# Substitutions in a nanobody against Immunity protein 30

The target is bacterial Immunity protein 30: MFNRRHIMKKNLKEAVESKNEHRLMQCLDYRRSDSFDNDCYEYIEKALVGTWHSRHEDLVDTIYLERLTDDRFVDPILNIALDQEQFRWYDDELEATLRKCVHALKTINTEKSNQALRKLENLNNDNVKYALEMWEVK

The starting nanobody, numbered sequentially along its chain: QVQLQESGGGLVQAGGSLRLSCTTSGFIGSIGLVSWFRQAPGEEREFVGRILRGSGKTRYADSVKGRFTISRDNAKNTFYLQMNSLKTEDTAVYYCAARGDDSKNTYWGQGTQVTVSS

Backbone model:
């Protein structure tokens, strides 16, 4: 019986430690059958703060879609949202990465993540407002 | 296969001007945006500016605003960085980077050296 979670952690660790953007992209491929677990969170955090790649949109989207609800991600996500030139230079006027940062922080849903969301609200940015409105519909 | 090729780098005196070109080829779909970065020895790569293909809107780092202009030639898949009022601090290897409309892959050029002498 193969342990797919050990293989996922090993691949992610190797991509991050070698700073290999291509291997990181492979680890983030949404077509994989398993979600990241807590053992991977150290390396997801290191990737979020890393400046050696351009995959920050994929990382925050992964936190949102896989519901990786850990406070260690809050400050890195907030930094991605606030520093467009370093982390989301590829955002157009719709600011997809910024909106996904809001979704990831809403998914984490802790006192710390809600404090980060209030900082983003204070920017008075229409894309932040639009993203928050999507959480208010039932 | 996707390729980006920078050209136009060289040696120029402070206060002078230089125009860099980024020629793109091999994209299956459309290019969504092109960005310019630069890297001096021992430093991290620094954002210079970006142009969106659709709207033509640009964004520039504060250190180059008013001196550098990004543009494109619709017919030739070529993007330009016009650098005016050059300073010795602008000395670096300049790279172009591109993403397609789907935002899945970033492609980098090989870089072109710009040296600004006093």
């Amino acid at each position: 019986m193969f342990n797919r979670r050990h293989i996922m952690k090993k691949n992610l660790k190797e991509a991050v430690e070698s700073k290999n953007e291509h291997r990181l992209m492979q680890c983030l491929d949404y077509r994989r059958s398993d979600s990241f677990d807590n053992d991977c969170y150290e390396y997801i955090e290191k990737a979020l703060v890393g400046t050696w790649h351009s995959r920050h949109e994929d990382l925050v989207d992964t936190i949102y879609l896989e519901r990786l609800t850990d406070d260690r991600f809050v400050d890195p996500i907030l930094n991605i949202a606030l520093d467009q030139e370093q982390f989301r230079w590829y955002d157009d006027e719709l600011e997809a990465t910024l909106r996904k940062c809001v979704h990831a922080l809403k998914t984490i849903n802790t006192e710390k993540s809600n404090q980060a969301l209030r900082k983003l609200e204070n920017l008075n940015n229409d894309n932040v407002k639009y993203a928050l409105e999507m959480w208010e519909v039932k | 296969q996707v390729q980006l090729q920078e050209s136009g780098g060289g040696l120029v005196q402070a206060g002078g001007s230089l125009r860099l070109s980024c020629t793109t080829s091999g994209f299956i779909g459309s290019i969504g945006l092109v960005s310019w970065f630069r890297q001096a020895p021992g430093e991290e790569r620094e954002f210079v500016g970006r142009i969106l293909r659709g709207s033509g809107k640009t964004r520039y780092a504060d250190s180059v605003k008013g001196r550098f202009t990004i543009s494109r030639d619709n017919a030739k898949n070529t993007f330009y960085l016009q650098m005016n009022s050059l300073k010795t601090e602008d000395t670096a290897v300049y790279y172009c980077a591109a993403r397609g409309d789907d935002s899945k892959n970033t492609y980098w050029g090989q870089g072109t050296q710009v040296t600004v002498s006093s």

All structures and binding outcomes here are computed predictions, not measurements.

## R59H

Does R59H reduce binding to the target?

Result: Yes, predicted binding falls sharply. In the starting design, our parent sequence, R59 in CDR2 lies against target Q84 and hydrogen-bonds to it. The candidate has no reliable bound structure, so we can only infer that the shorter, mostly neutral histidine cannot replace arginine's reach or charge.

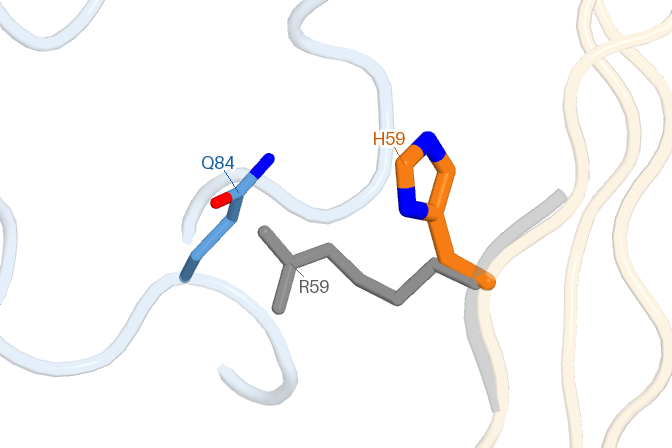
R59H laid onto the parent's pose near target Q84, with the old side chain gray, the new one orange and target residues blue. Throughout, dashed lines are the polar contacts of just the one model drawn; the discussion ignores those that don't recur across predictions.

## R50T+R59K

True or false: R50T+R59K makes the nanobody a weaker binder.

Result: True, it is predicted to be far weaker, with no convincing placement on the target. The parent's R50, in CDR2, hydrogen-bonds to the backbone of target W89 and D91. Threonine may be too short for that, and lysine may not reproduce R59's contact with target Q84. Either could be responsible.

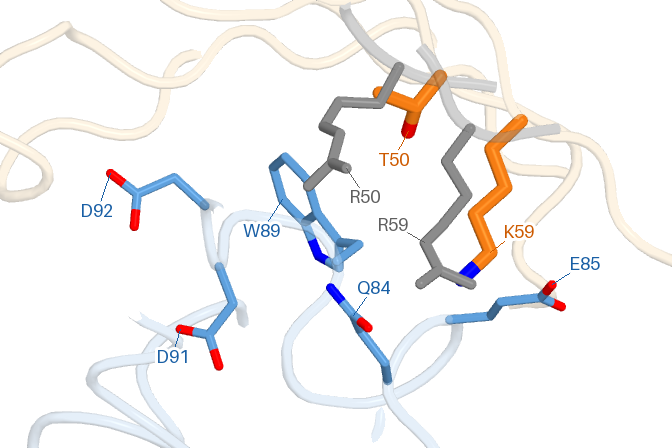
R50T+R59K with target Q84, E85, W89, D91 and D92.

## R99W+K104W

Would you expect R99W+K104W to loosen this binder's hold?

Result: Yes, the modelled hold loosens greatly. In the parent's CDR3, R99 rests on target Y90 and hydrogen-bonds to the backbone of target S54, while K104's backbone bonds to target R55. Removing R99's positive charge from beside R55 might seem helpful, but no dependable pose emerges. Two bulky rings may fit poorly here.

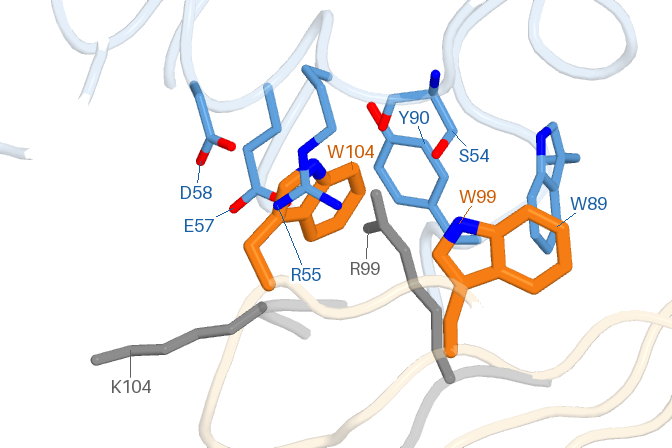
R99W+K104W laid onto the parent's pose near target S54, R55, E57 and Y90.

## R50K+L52V

What consequence does R50K+L52V have for binding?

Result: Predicted binding becomes stronger. In CDR2, K50 keeps the hydrogen bonds to the backbone of target W89 and D91 and adds one to Q84. V52 touches target D92 and E93, where leucine touches only D92. Elsewhere, binder R99 gains a salt bridge to target E57. The smaller side chains may settle better against this acidic loop, though neither can take sole credit. This candidate becomes the parent sequence.

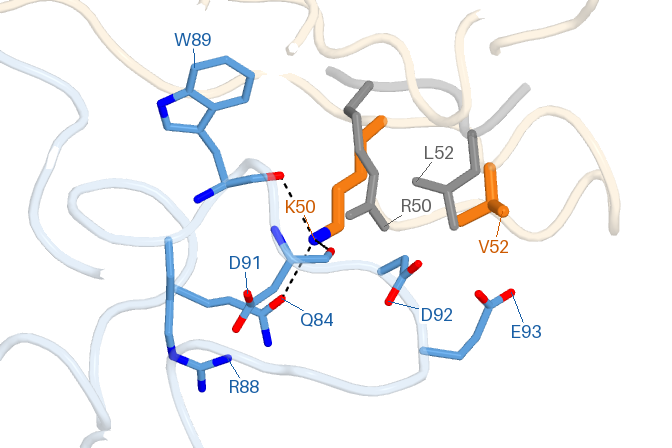
R50K+L52V with target Q84, W89, D91, D92 and E93.

## V52L+K104L

How would binding shift if the binder took on V52L+K104L?

Result: It would likely weaken a great deal, and no trustworthy pose is found. V52L gives up the valine lying against target D92 and E93, while K104L removes a charge from CDR3. K104 bonds to target R55 through its backbone, which leucine could also do, so the contacts do not fully explain the loss.

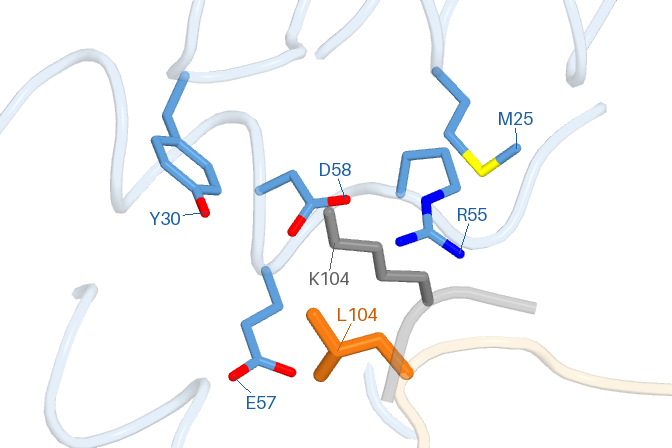
K104L laid onto the parent's pose near target M25, R55, E57 and D58.

## I28T

Tighter or looser binding after I28T?

Result: Tighter, by prediction. Neither isoleucine nor threonine at this CDR1 position makes lasting contact with the target. In CDR3, however, K104 gains a salt bridge to target E57, while also nearing the like charge of target K100. Any benefit is presumably indirect, perhaps through how the loops sit. I28T joins the parent sequence.

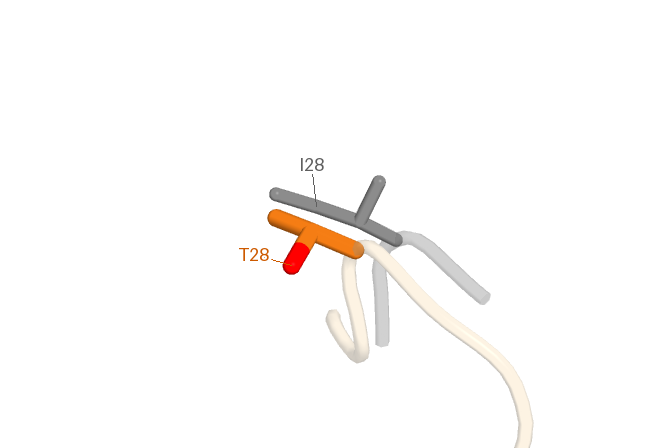
I28T, with no target residue close enough to draw.

## K57G+G100D

Does K57G+G100D reduce binding to the target?

Result: No, it increases predicted binding. K57 in CDR2, salt-bridged to target E93 in the starting design, only grazes it in the current parent, as does glycine. CDR3 position 100 has no stable target contact before or after. Nearby, binder N105 gains a hydrogen bond to target R55 as K104's backbone loses one. This suggests a CDR3 adjustment, which we cannot assign to either substitution. Both are carried forward.

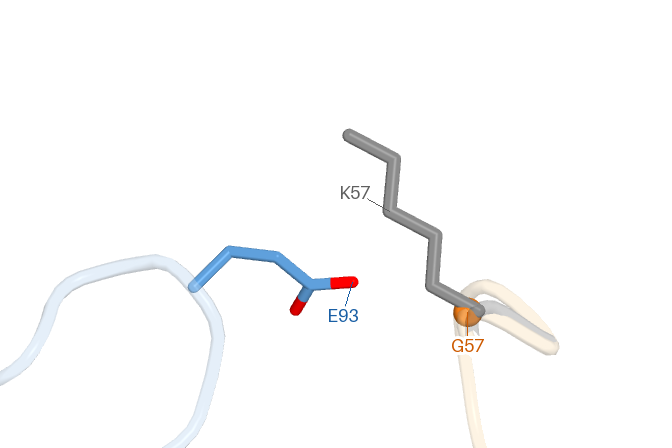
K57G with target E93.

## S55N+N105Y

True or false: S55N+N105Y makes the nanobody a weaker binder.

Result: True, computed binding is much weaker. S55 in CDR2 hydrogen-bonds to target E93, whereas asparagine finds no steady partner. In CDR3, Y105 trades the hydrogen bond to target R55 for packing against M25. Binder L33 gains contact with target W89, but V52 leaves target D92 and E93. The new nonpolar contacts apparently cannot repay these losses.

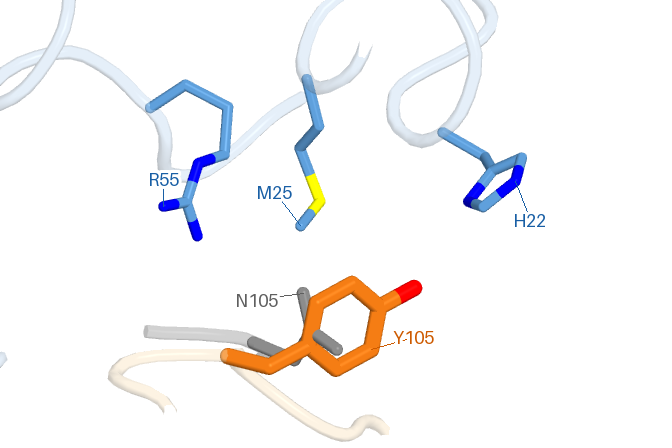
N105Y with target H22, M25 and R55.

## R99M+T106R

Would you expect R99M+T106R to loosen the hold on the target?

Result: Yes, the predicted hold is far looser, and the binder sits differently. In the parent's CDR3, R99 pairs with target E57 and leans on Y90, while T106 fits against target S54 and W89. Now M99 touches target E66, and R106 contacts target S33 and hydrogen-bonds to its backbone. Lost charge at 99, crowding at 106, or both may disfavor the original pose.

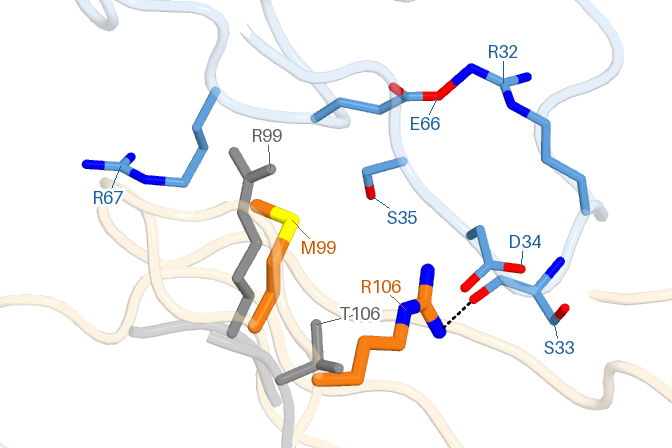
R99M+T106R, with the parent laid onto the new pose near target R32, S33, E66 and R67.

## A98L+K104Q

What does A98L+K104Q do to binding?

Result: Modelled binding becomes far weaker. In CDR3, A98 just brushes target W89, and the larger leucine makes no sustained contact. Q104 bonds to target R55 through its own backbone but lacks the salt bridge to E57. Binder E44 and R45 gain hydrogen bonds to target T51 and Q86, yet K50 loses target D91, V52 loses target D92 and E93, and R99 nears the positive target R55. The pair seems to unsettle the wider interface.

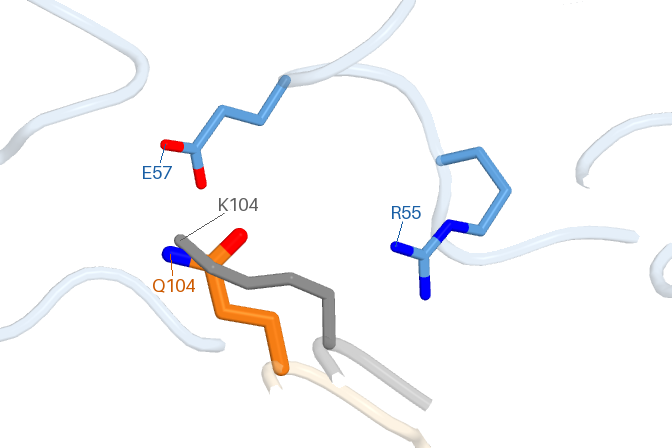
K104Q with target R55 and E57.

## R99F+K104W

How would binding shift with R99F+K104W?

Result: It would probably weaken severely, with no credible complex predicted. The parent's R99 and K104 both form salt bridges to target E57. Phenylalanine could in principle preserve R99's packing against target Y90, but neither aromatic ring supplies a positive charge, a plausible reason for the loss.

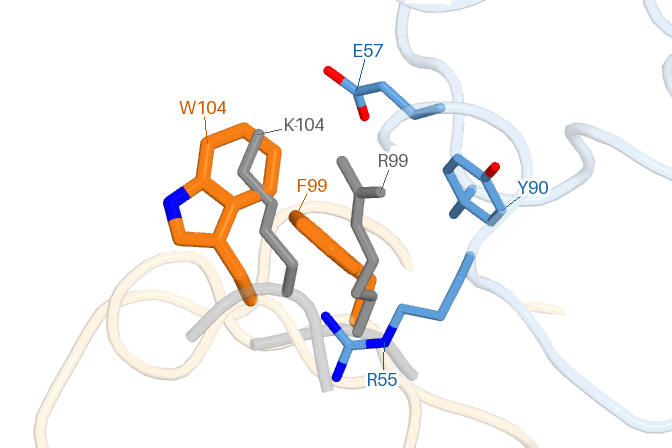
R99F+K104W laid onto the parent's pose near target R55, E57 and Y90.

## N105V

Tighter or looser binding after N105V?

Result: Much looser, in the prediction. Valine's side chain cannot make asparagine's hydrogen bond to target R55 and scarcely reaches that residue. In CDR2, V52 also loses its packing against target D92, and R59 against target Q84. This lone substitution suggests that N105 helps position the binder beyond CDR3.

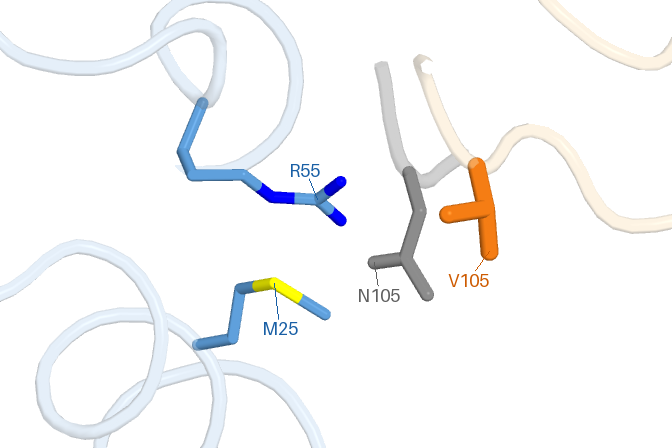
N105V with target M25 and R55.

## S103G

Does S103G reduce binding to the target?

Result: Yes, predicted binding drops steeply, and the pose becomes uncertain. S103 in CDR3 only skims target R55, so direct contacts do not explain this. Glycine may make the loop too flexible to present the neighboring K104 and N105.

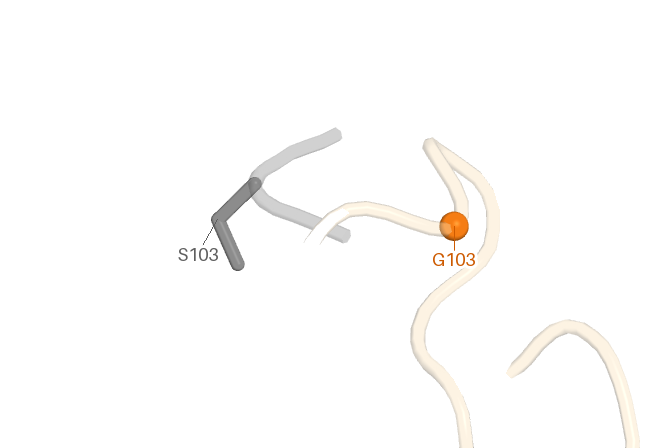
S103G laid onto the parent's pose, with no target residue close enough to draw.

## R59G+R99D

True or false: R59G+R99D makes the nanobody a weaker binder.

Result: True, it is expected to be far weaker, and no well-defined complex emerges. The parent's R59 lies along target Q84 and E85 and forms a salt bridge to E85, which glycine cannot do. R99D puts a negative charge where arginine pairs with target E57. Either change could plausibly be costly.

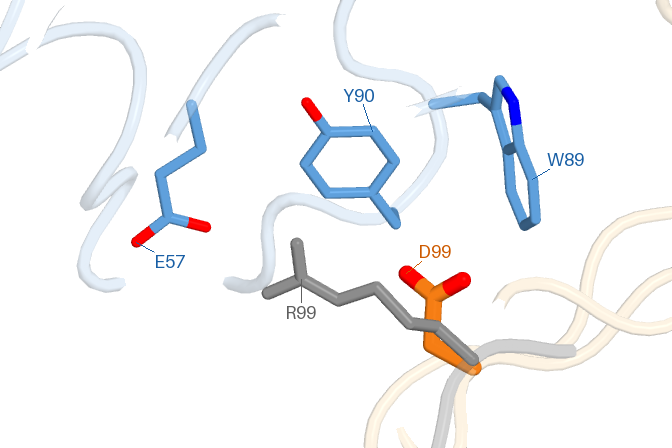
R99D laid onto the parent's pose near target E57, W89 and Y90.

## S55Y+N105D

Would you expect S55Y+N105D to loosen this binder's hold?

Result: Yes, the computed hold loosens, though less drastically than with S55N+N105Y. D105 turns the hydrogen bond to target R55 into a salt bridge, but Y55 loses serine's bond to target E93, and binder V52 also slips off E93. The CDR2 losses may outweigh the new charge pair, although N105D is not tested alone.

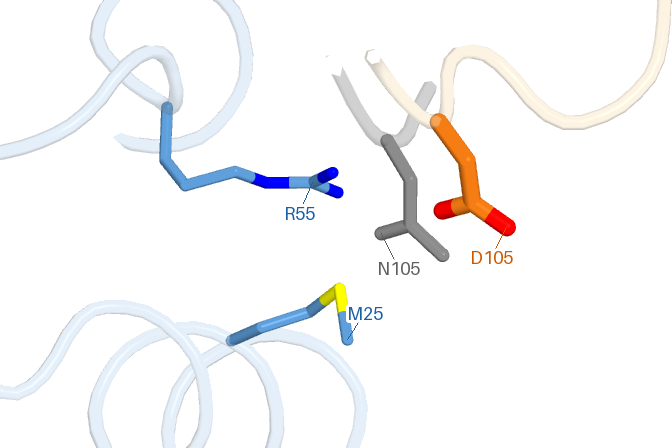
N105D with target M25 and R55.

## What this target wants from a binder

The best design overall carries I28T+R50K+L52V+K57G+G100D. It has a confidently modelled interface and is predicted to bind far better than the starting design.

Its sequence: QVQLQESGGGLVQAGGSLRLSCTTSGFTGSIGLVSWFRQAPGEEREFVGKIVRGSGGTRYADSVKGRFTISRDNAKNTFYLQMNSLKTEDTAVYYCAARDDDSKNTYWGQGTQVTVSS

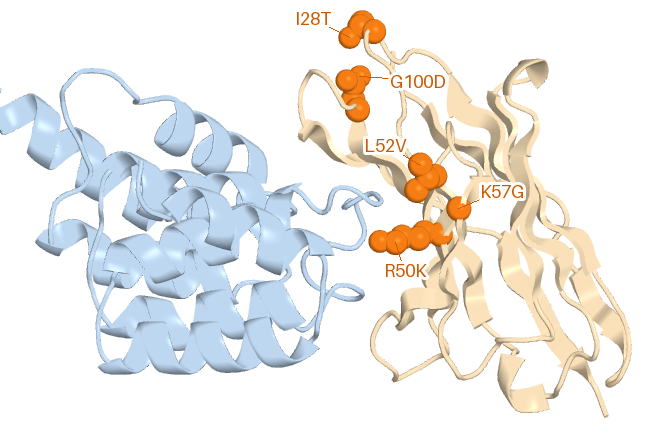
The whole final complex, with the target pale blue, the binder pale orange and side chains that differ from the start as orange spheres.

The predictions favor a close-fitting cradle of aromatic and small side chains around target W89, built from binder S35, F37, F47, A97, T106 and W108, with L33 and R99 against target Y90.

In CDR2, they favor lysine at 50 to reach the backbone of target W89 and D91, paired with a compact valine at 52 against target D92 and E93. A small hydrogen-bonding serine at 55 meets target E93, and a long, positive arginine at 59 spans target Q84 and E85.

In CDR3, they favor positive charges at 99 and 104 for target E57, and a hydrogen-bond acceptor at 105 for target R55. Binder T28 and the G57 and D100 pair are also preferred, despite little direct contact.

They argue against shortening binder R59, putting aromatic rings at 99 and 104, enlarging 55, 98 or 106, and placing valine at 105 or glycine at 103. Only the warnings at 59, 103 and 105 rest on single substitutions; the others come from pairs and are less certain.